# Nanobody variants against the ribonuclease VapC

The starting design was a nanobody (VHH) that sat across helices and adjoining loops of the bacterial ribonuclease VapC. All structures and binding outcomes described here were computed rather than measured.

Target sequence: MIVLDTNVLSEIMRANPDENVLTWLDSQYVHDLHITSITVSELLYGVARLAHGKRKTALRGAIESMLDGELAGKVLAFDETAARCYAILVAQREAQGRPISSAVAQIAAICHSRDAVLATRNGKDFEATGVAVIDPWTAA

Starting nanobody: QLQLVESGGGLVQAGGSMRLSCAASGTGSIFYMGWHRQAPGKQRELVAKINPGGTDYDDSVKGRFTISRDNTKNTVYLQMNSLKVEDTAVYYCAAIEAILTRERYWGQGTQVTVSS

Modelled complex:
């Protein structure tokens, strides 16, 4: 089970995505790919902030088509099991003097509760969370 | 199965203009559309592309060519201005239907010939 962080999806949807990210994506089995409900909110919020126009309409349509198609049944919720992981993870990071943002902690907790590997550019945000991380920009 | 049909090619004098069209038919929404070209004895090369994130152009056509898309018709256009003899090629429409799967579809191509 691989969970795509928001920055990976945002890169794929750019006009000219990084070739390493595309090569990494093409090496994955699409049925193994998941996202979190946190990433859904971040993607849709990013679109909601755009000025009205063709770009906003196109991005919304692409994201909604992906959610209804390729990622149908692949959105992982922040459920009670994840919430229990979240509480421990946040407390541990605070005790280490390394506080973690709510969004990052929720994603980490979901991944930890599902024993998932997280694909992200921001591996440092997930240090000491017990989550296995891969960086598609540098994966070989 | 996505099908792509190009139109608008032909013969034009250098300095002239031409508009190519590519209509997509079949299933699903289309994430990416673009134009590639292949001159005799050369490899197929990207000319212009459009996705929800924006547009991009090969340096050799910047300022002369404009890609645009009509999502209501699933049609992409290439407006080619200030045409040069080196623009002579078969022009192929390309599309990618889905974001993660990224399977690419090609049209049959349309000939553009620029005479001096």
């Amino acid at each position: 089970m691989i969970v795509l962080d928001t920055n990976v999806l945002s890169e794929i949807m750019r006009a000219n995505p990084d070739e390493n990210v595309l090569t990494w994506l093409d090496s994955q089995y699409v049925h193994d790919l998941h996202i979190t409900s946190i990433t859904v909110s971040e993607l849709l919020y990013g679109v909601a902030r755009l000025a009205h126009g063709k770009r906003k309409t196109a991005l919304r349509g692409a994201i909604e088509s992906m959610l209804d198609g390729e990622l149908a049944g692949k959105v992982l919720a922040f459920d009670e099991t994840a919430a229990r992981c979240y509480a421990i993870l946040v407390a541990q990071r605070e005790a280490q003097g390394r506080p973690i943002s709510s969004a990052v902690a929720q994603i980490a907790a979901i991944c930890h509760s599902r024993d998932a590997v997280l694909a992200t550019r921001n591996g440092k945000d997930f240090e000491a969370t017990g989550v296995a991380v891969i960086d598609p920009w540098t994966a070989a | 199965q996505l099908q792509l049909v190009e139109s608008g090619g032909g013969l034009v004098q250098a300095g002239g203009s031409m508009r190519l069209s590519c209509a997509a038919s079949g299933t699903g929404s289309i994430f990416y559309m673009g134009w590639h070209r292949q001159a005799p004895g050369k490899q197929r090369e990207l000319v212009a592309k459009i996705n929800p994130g924006g547009t991009d152009y090969d340096d050799s056509v910047k300022g002369r060519f404009t890609i645009s898309r009509d999502n209501t018709k699933n049609t992409v256009y290439l407006q080619m201005n200030s045409l040069k003899v080196e623009d002579t090629a078969v022009y192929y429409c390309a599309a990618i239907e889905a974001i993660l799967t990224r399977e690419r579809y090609w049209g049959q191509g349309t000939q553009v010939t620029v005479s001096s």

Numbering is sequential along each chain and follows no antibody scheme. In the binder's CDR3, Ile99 and Leu100 lay on a largely hydrophobic target surface, the backbone from Ile99 to Thr101 hydrogen-bonded to target Glu70, and Arg102 paired with target Asp26. CDR1 met target Met13, Ala62 and Ser65, while CDR2 reached the target's Arg14 to Asn16 loop and its helical Ala58 and Leu59. Each mutant was made from and compared with the incumbent, the best design up to that point.

## Arg102Met

Arg102Met was computed to be strongly unfavorable. The CDR3 arginine had formed a salt bridge with target Asp26 while resting against target Leu22 and Leu25. Methionine offers a flexible nonpolar chain without the charge, and the mutant could not be placed reliably on the target. Losing the salt bridge probably contributed.

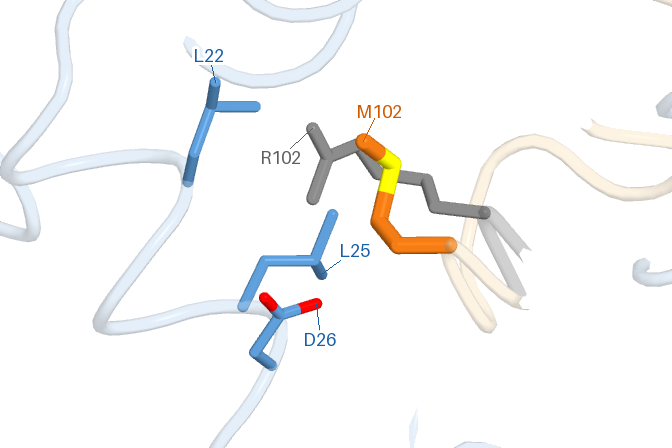
Arg102Met, with the old side chain in gray, the new one in orange, and target Leu22, Leu25 and Asp26 in blue. Dashes in these pictures mark polar contacts in a single prediction; the description keeps to bonds found in a majority of the models.

## Ala98Val

Ala98Val underperformed in silico and was dropped. Both side chains lay against target Glu70, but neighboring binder Ile99 lost its contact with target Met13. The branched valine may have nudged CDR3 out of position.

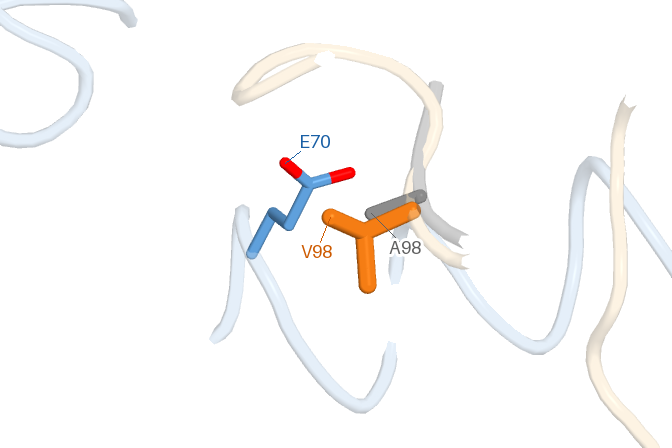
Ala98Val beside target Glu70.

## Ala98Lys+Ile99Trp

The calculation disfavored Ala98Lys+Ile99Trp. Lysine touched target Glu70 without forming a salt bridge. Tryptophan kept isoleucine's contacts with target Met13, Ala62, Met66 and Glu70 and added Ile12. Meanwhile, binder Phe31 shifted from target Met13 to Ser65, and binder Leu100 lost target Met66. Crowding is plausible, though neither edit can be blamed alone.

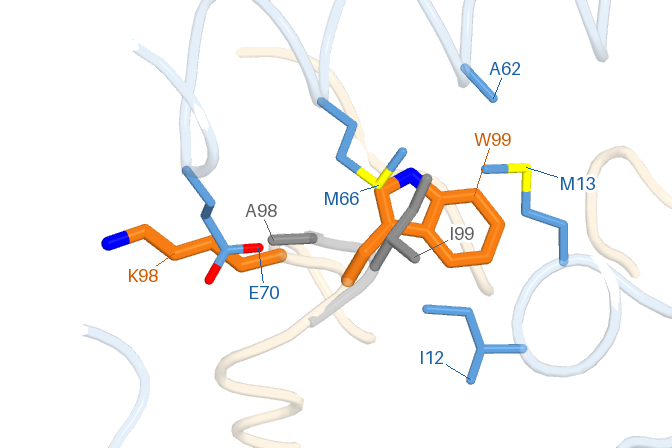
Ala98Lys+Ile99Trp with target Ile12, Met13, Ala62, Met66 and Glu70.

## Phe31Met+Thr101His

Phe31Met+Thr101His was a poorer predicted binder than the incumbent. In CDR1, methionine retained the ring's contact with target Ala62 but missed Met13. Histidine reached target Val30 and kept the backbone hydrogen bond to target Glu70, but lacked threonine's side-chain bond. New contacts between binder Asn51 and target Ala15 apparently did not compensate.

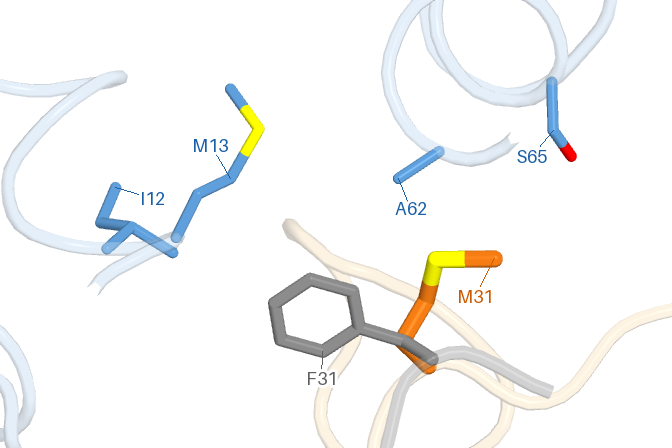
Phe31Met among target Ile12, Met13, Ala62 and Ser65.

## Ile99Glu

Ile99Glu was heavily disfavored by the calculation, which found no dependable binding arrangement. Isoleucine had nestled against target Met13, Ala62 and Met66. Burying a carboxylate among these nonpolar side chains, near the acidic target Glu70, would probably be costly.

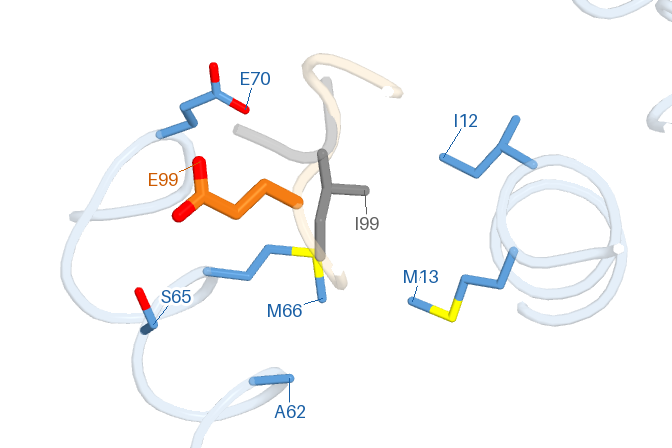
Ile99Glu with nearby target residues, including Met13, Ala62, Met66 and Glu70.

## Phe31Arg+Arg102Pro

Phe31Arg+Arg102Pro underperformed severely in silico, leaving the binder's placement uncertain. One edit put a charge where phenylalanine had met target Met13 and Ala62. The other removed the partner of target Asp26 and constrained the CDR3 backbone. Either could have been damaging.

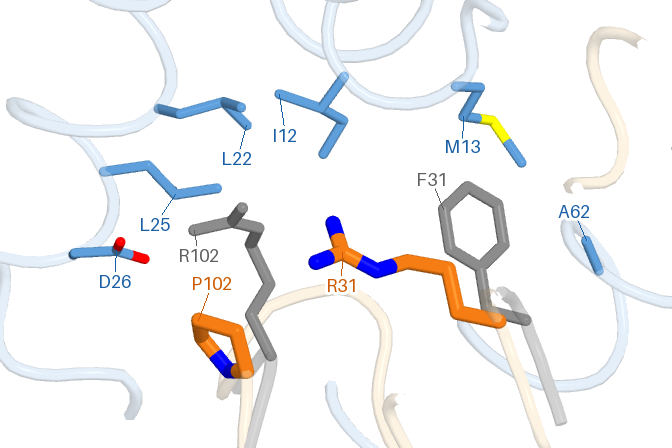
Phe31Arg+Arg102Pro with target Ile12, Met13, Leu22, Leu25, Asp26 and Ala62.

## Phe31Val+Thr101Arg

Phe31Val+Thr101Arg was computed to be roughly neutral, so the starting design remained the incumbent. Valine made no consistent contact with the target. Arginine gave up threonine's side-chain bond to target Glu70, kept the backbone bond and reached target Val30, while binder Asn51 engaged target Ala15. The contacts did not explain why this pair fared better than Phe31Met+Thr101His.

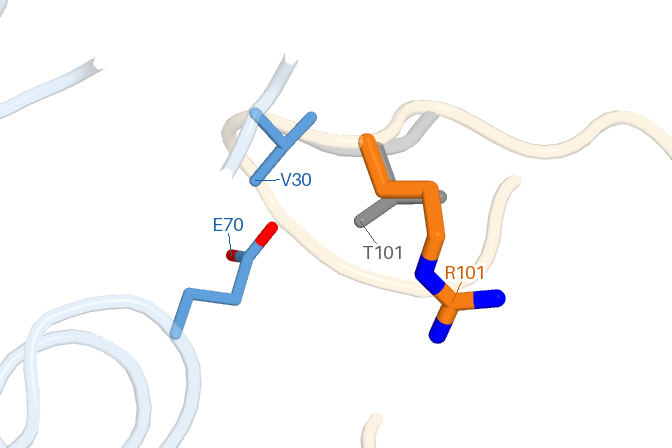
Thr101Arg near target Val30 and Glu70.

## Ala98Gly+Arg102Leu

Ala98Gly+Arg102Leu was computed to be unfavorable. Glycine only grazed target Glu70. Leucine lay against target Leu22, Leu25 and Asp26 but could not form a salt bridge, a plausible cost that this pair did not isolate. Binder Phe31 and Ile99 gained target Ile12, while binder Ile99 and Leu100 lost target Met13 and Met66, respectively.

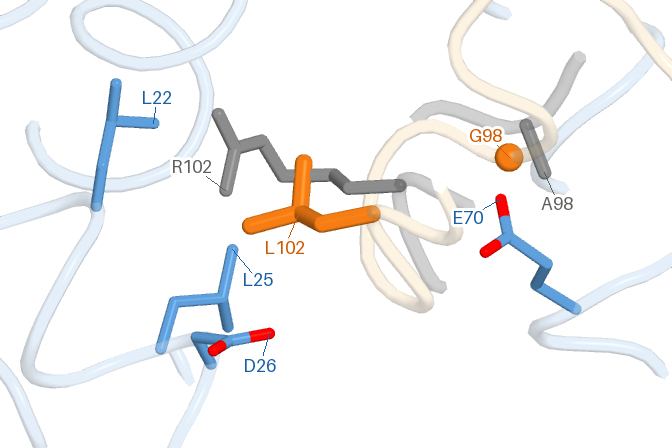
Ala98Gly+Arg102Leu with target Leu22, Leu25, Asp26 and Glu70.

## Ile99His

Ile99His gave a much poorer predicted binder, with no trustworthy model of the complex. Histidine's polar ring probably suited the patch of target Met13, Ala62 and Met66 badly. Together with the glutamate result, this suggested a need for a hydrophobic side chain.

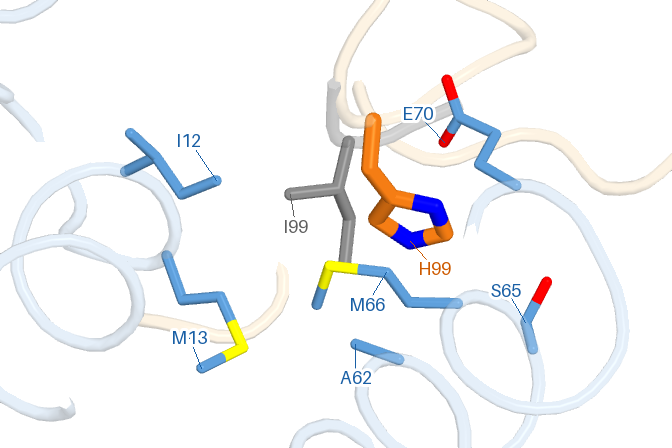
Ile99His with surrounding target residues, including Met13, Ala62 and Met66.

## Ser29Phe+Arg102Phe

The calculation strongly disfavored Ser29Phe+Arg102Phe and could not settle on how it bound. The edits removed the CDR1 hydroxyl that had bonded to target Ser65 and the charge that had paired with target Asp26. Those losses, or the bulk of either ring, could have been responsible.

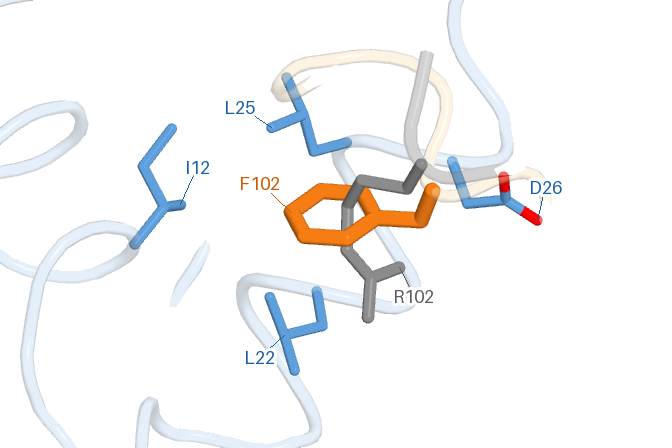
Arg102Phe with target Ile12, Leu22, Leu25 and Asp26.

## Asp56Tyr

Asp56Tyr outperformed the starting design in silico and became the incumbent. The CDR2 aspartate had scarcely reached target Asn16, whereas tyrosine lay against it. A broad aromatic ring can cover an amide side chain without burying a charge, which may explain the gain.

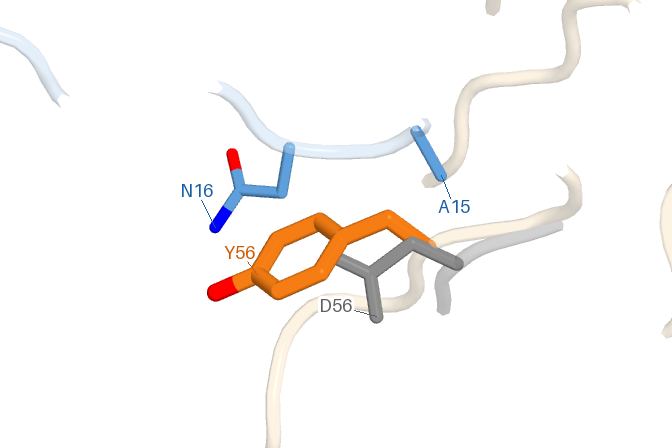
Asp56Tyr beside target Ala15 and Asn16.

## Ser29Ala+Gly54Gln

Ser29Ala+Gly54Gln was a poorer predicted binder than the Tyr56 incumbent. Binder position 29 only brushed target Ser65, both before and after. In CDR2, glycine had hardly met target Ala15, but glutamine bonded to its backbone and rested on target Arg14. Binder Tyr32 also engaged target Ile12 and Arg14. However, binder Ile99 lost target Ala62 and binder Leu100 lost target Met66, perhaps outweighing those additions.

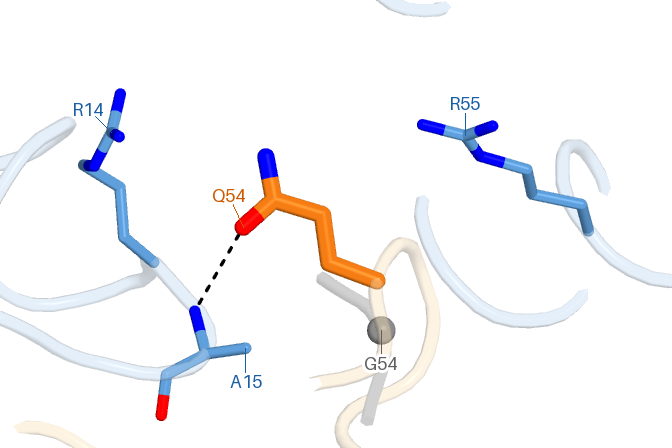
Gly54Gln near target Arg14, Ala15 and Arg55.

## Thr55Leu

Thr55Leu was disfavored by the calculation and was not kept. At this CDR2 position, threonine and leucine alike made only glancing contact with target Ala15, so the contacts offered no explanation.

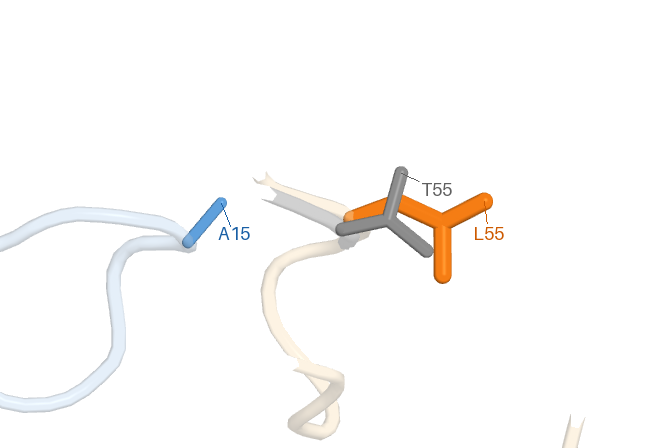
Thr55Leu next to target Ala15.

## Ala98Gly

Ala98Gly was computed to be favorable and joined Tyr56 in the incumbent. Removing the methyl group nearly ended this residue's contact with target Glu70. Elsewhere, binder Tyr32 gained hydrogen bonds to the backbone of target Ile12 and Arg14 and settled against target Pro17. Extra room or flexibility in CDR3 may have let CDR1 seat better. The result also pointed to leucine as the likely liability in Ala98Gly+Arg102Leu, although that mutant lacked Tyr56.

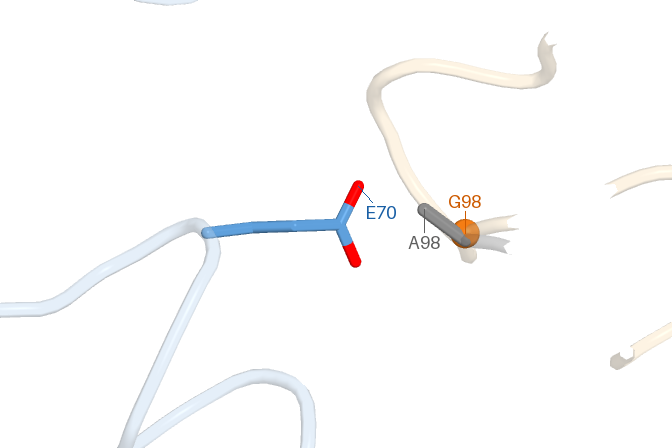
Ala98Gly beside target Glu70.

## Asn51Tyr

Asn51Tyr underperformed the incumbent in silico. The CDR2 asparagine had hydrogen-bonded to the backbone of target Arg14. Tyrosine bonded to that of target Ala15 instead and leaned on both residues. Binder Lys49 also gained a bond to target Ala15, but binder Tyr32, Lys49 and Leu100 lost their packing against target Pro17, Asn16 and Met66, respectively. Accommodating the ring may have disturbed the wider fit.

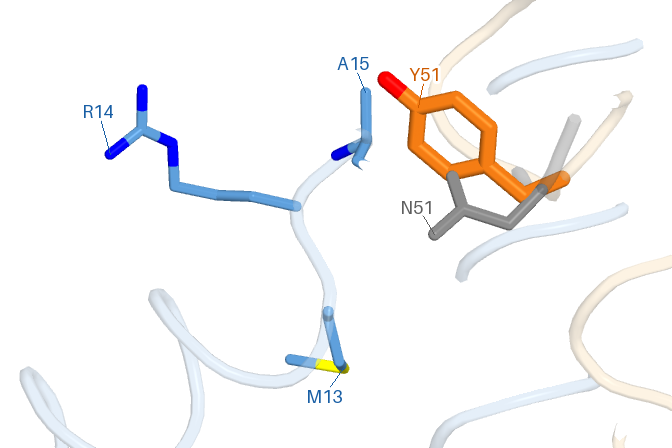
Asn51Tyr with target Met13, Arg14 and Ala15.

## Leu100Val

Leu100Val roughly matched the incumbent in silico, and leucine was retained. The shorter valine lost target Leu33 and Met66, but stayed against target Leu71, packed against target Glu70 and kept its backbone bond there. A smaller aliphatic side chain thus seemed tolerable.

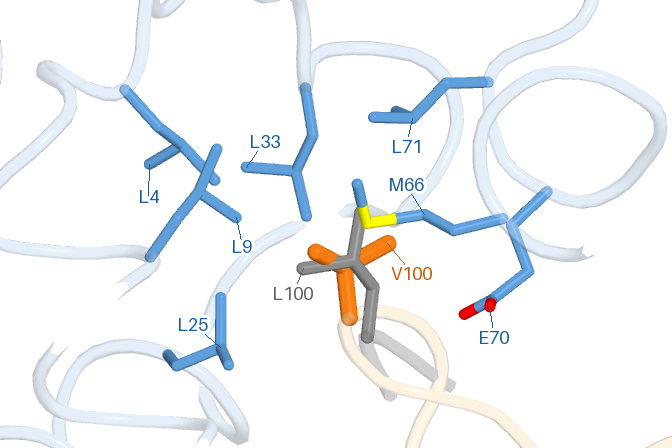
Leu100Val among target residues including Leu33, Met66, Glu70 and Leu71.

## Tyr56Ser+Arg102Leu

Tyr56Ser+Arg102Leu was a far poorer predicted binder. Serine replaced the ring's packing against target Asn16 with a hydrogen bond. Leucine touched target Leu25 and Asp26 but lost both Leu22 and the salt bridge. Binder Tyr32 let go of target Arg14 and Pro17, binder Ile99 exchanged target Met13 for Ile12, and binder Leu100 gained target Leu25. Both edits may have contributed, since each removed a side chain preferred in an earlier single-edit comparison.

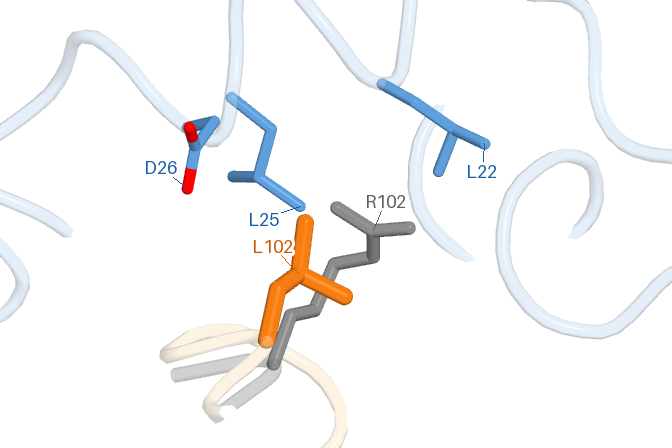
Arg102Leu with target Leu22, Leu25 and Asp26.

## Thr55Ala+Glu97Val

The calculation favored Thr55Ala+Glu97Val, and both edits were carried forward. Alanine, like threonine, only skimmed target Ala15, and neither residue at CDR3 position 97 made lasting contact with the target. The one addition was binder Tyr32 resting against target Ala15. The benefit was probably indirect and could not be assigned to either edit.

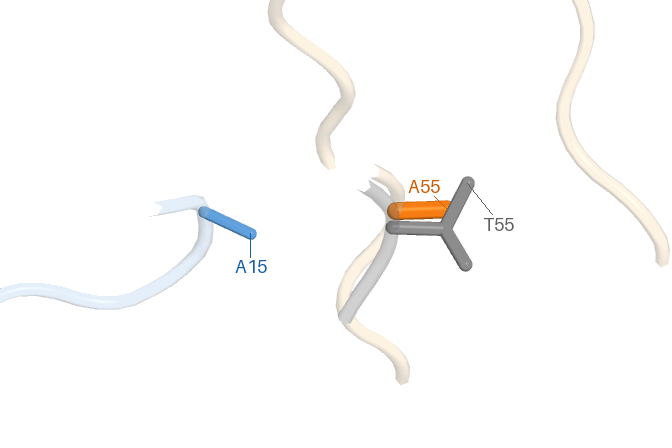
Thr55Ala next to target Ala15.

## Thr55Ala+Asp56Tyr+Glu97Val+Ala98Gly

The best design overall combined these edits. It was a far better predicted binder than the starting design, and its interface was modelled with confidence.

Final nanobody: QLQLVESGGGLVQAGGSMRLSCAASGTGSIFYMGWHRQAPGKQRELVAKINPGGAYYDDSVKGRFTISRDNTKNTVYLQMNSLKVEDTAVYYCAAIVGILTRERYWGQGTQVTVSS

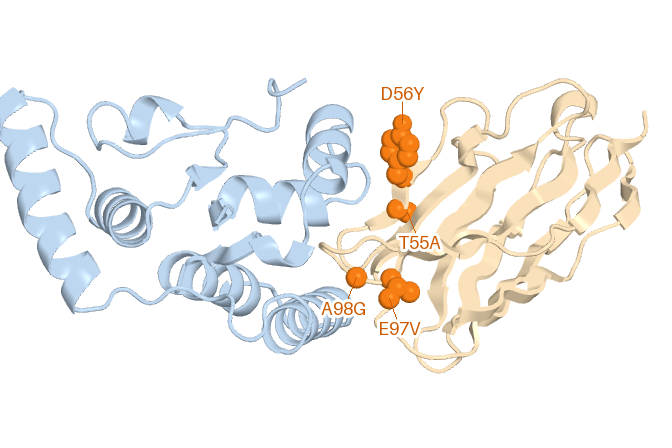
The whole final complex, with the target in pale blue, the binder in pale orange and the side chains that differ from the start as orange spheres.

## What VapC wants from a binder

The predictions favored a CDR3 with isoleucine at 99 against target Met13, Ala62 and Met66, leucine or valine at 100 against target Leu71, and backbone hydrogen bonds to target Glu70. At binder position 102 they favored arginine, which could both lie along target Leu22 and Leu25 and pair with target Asp26. Glycine was preferred at binder position 98.

Along the target's Arg14 to Pro17 loop, they favored the binder's aromatic Tyr56 on target Asn16, with its compact Asn51 and its Tyr32 bonding to the target backbone. Binder Ala55 and Val97 were favored as a pair.

By these predictions, the main things to avoid were an acidic or polar side chain at binder position 99 and replacement of Arg102, followed by extra bulk at 51, 55 or 98. New contacts alone were a poor guide, since several disfavored mutants gained some while losing hydrophobic packing in CDR3.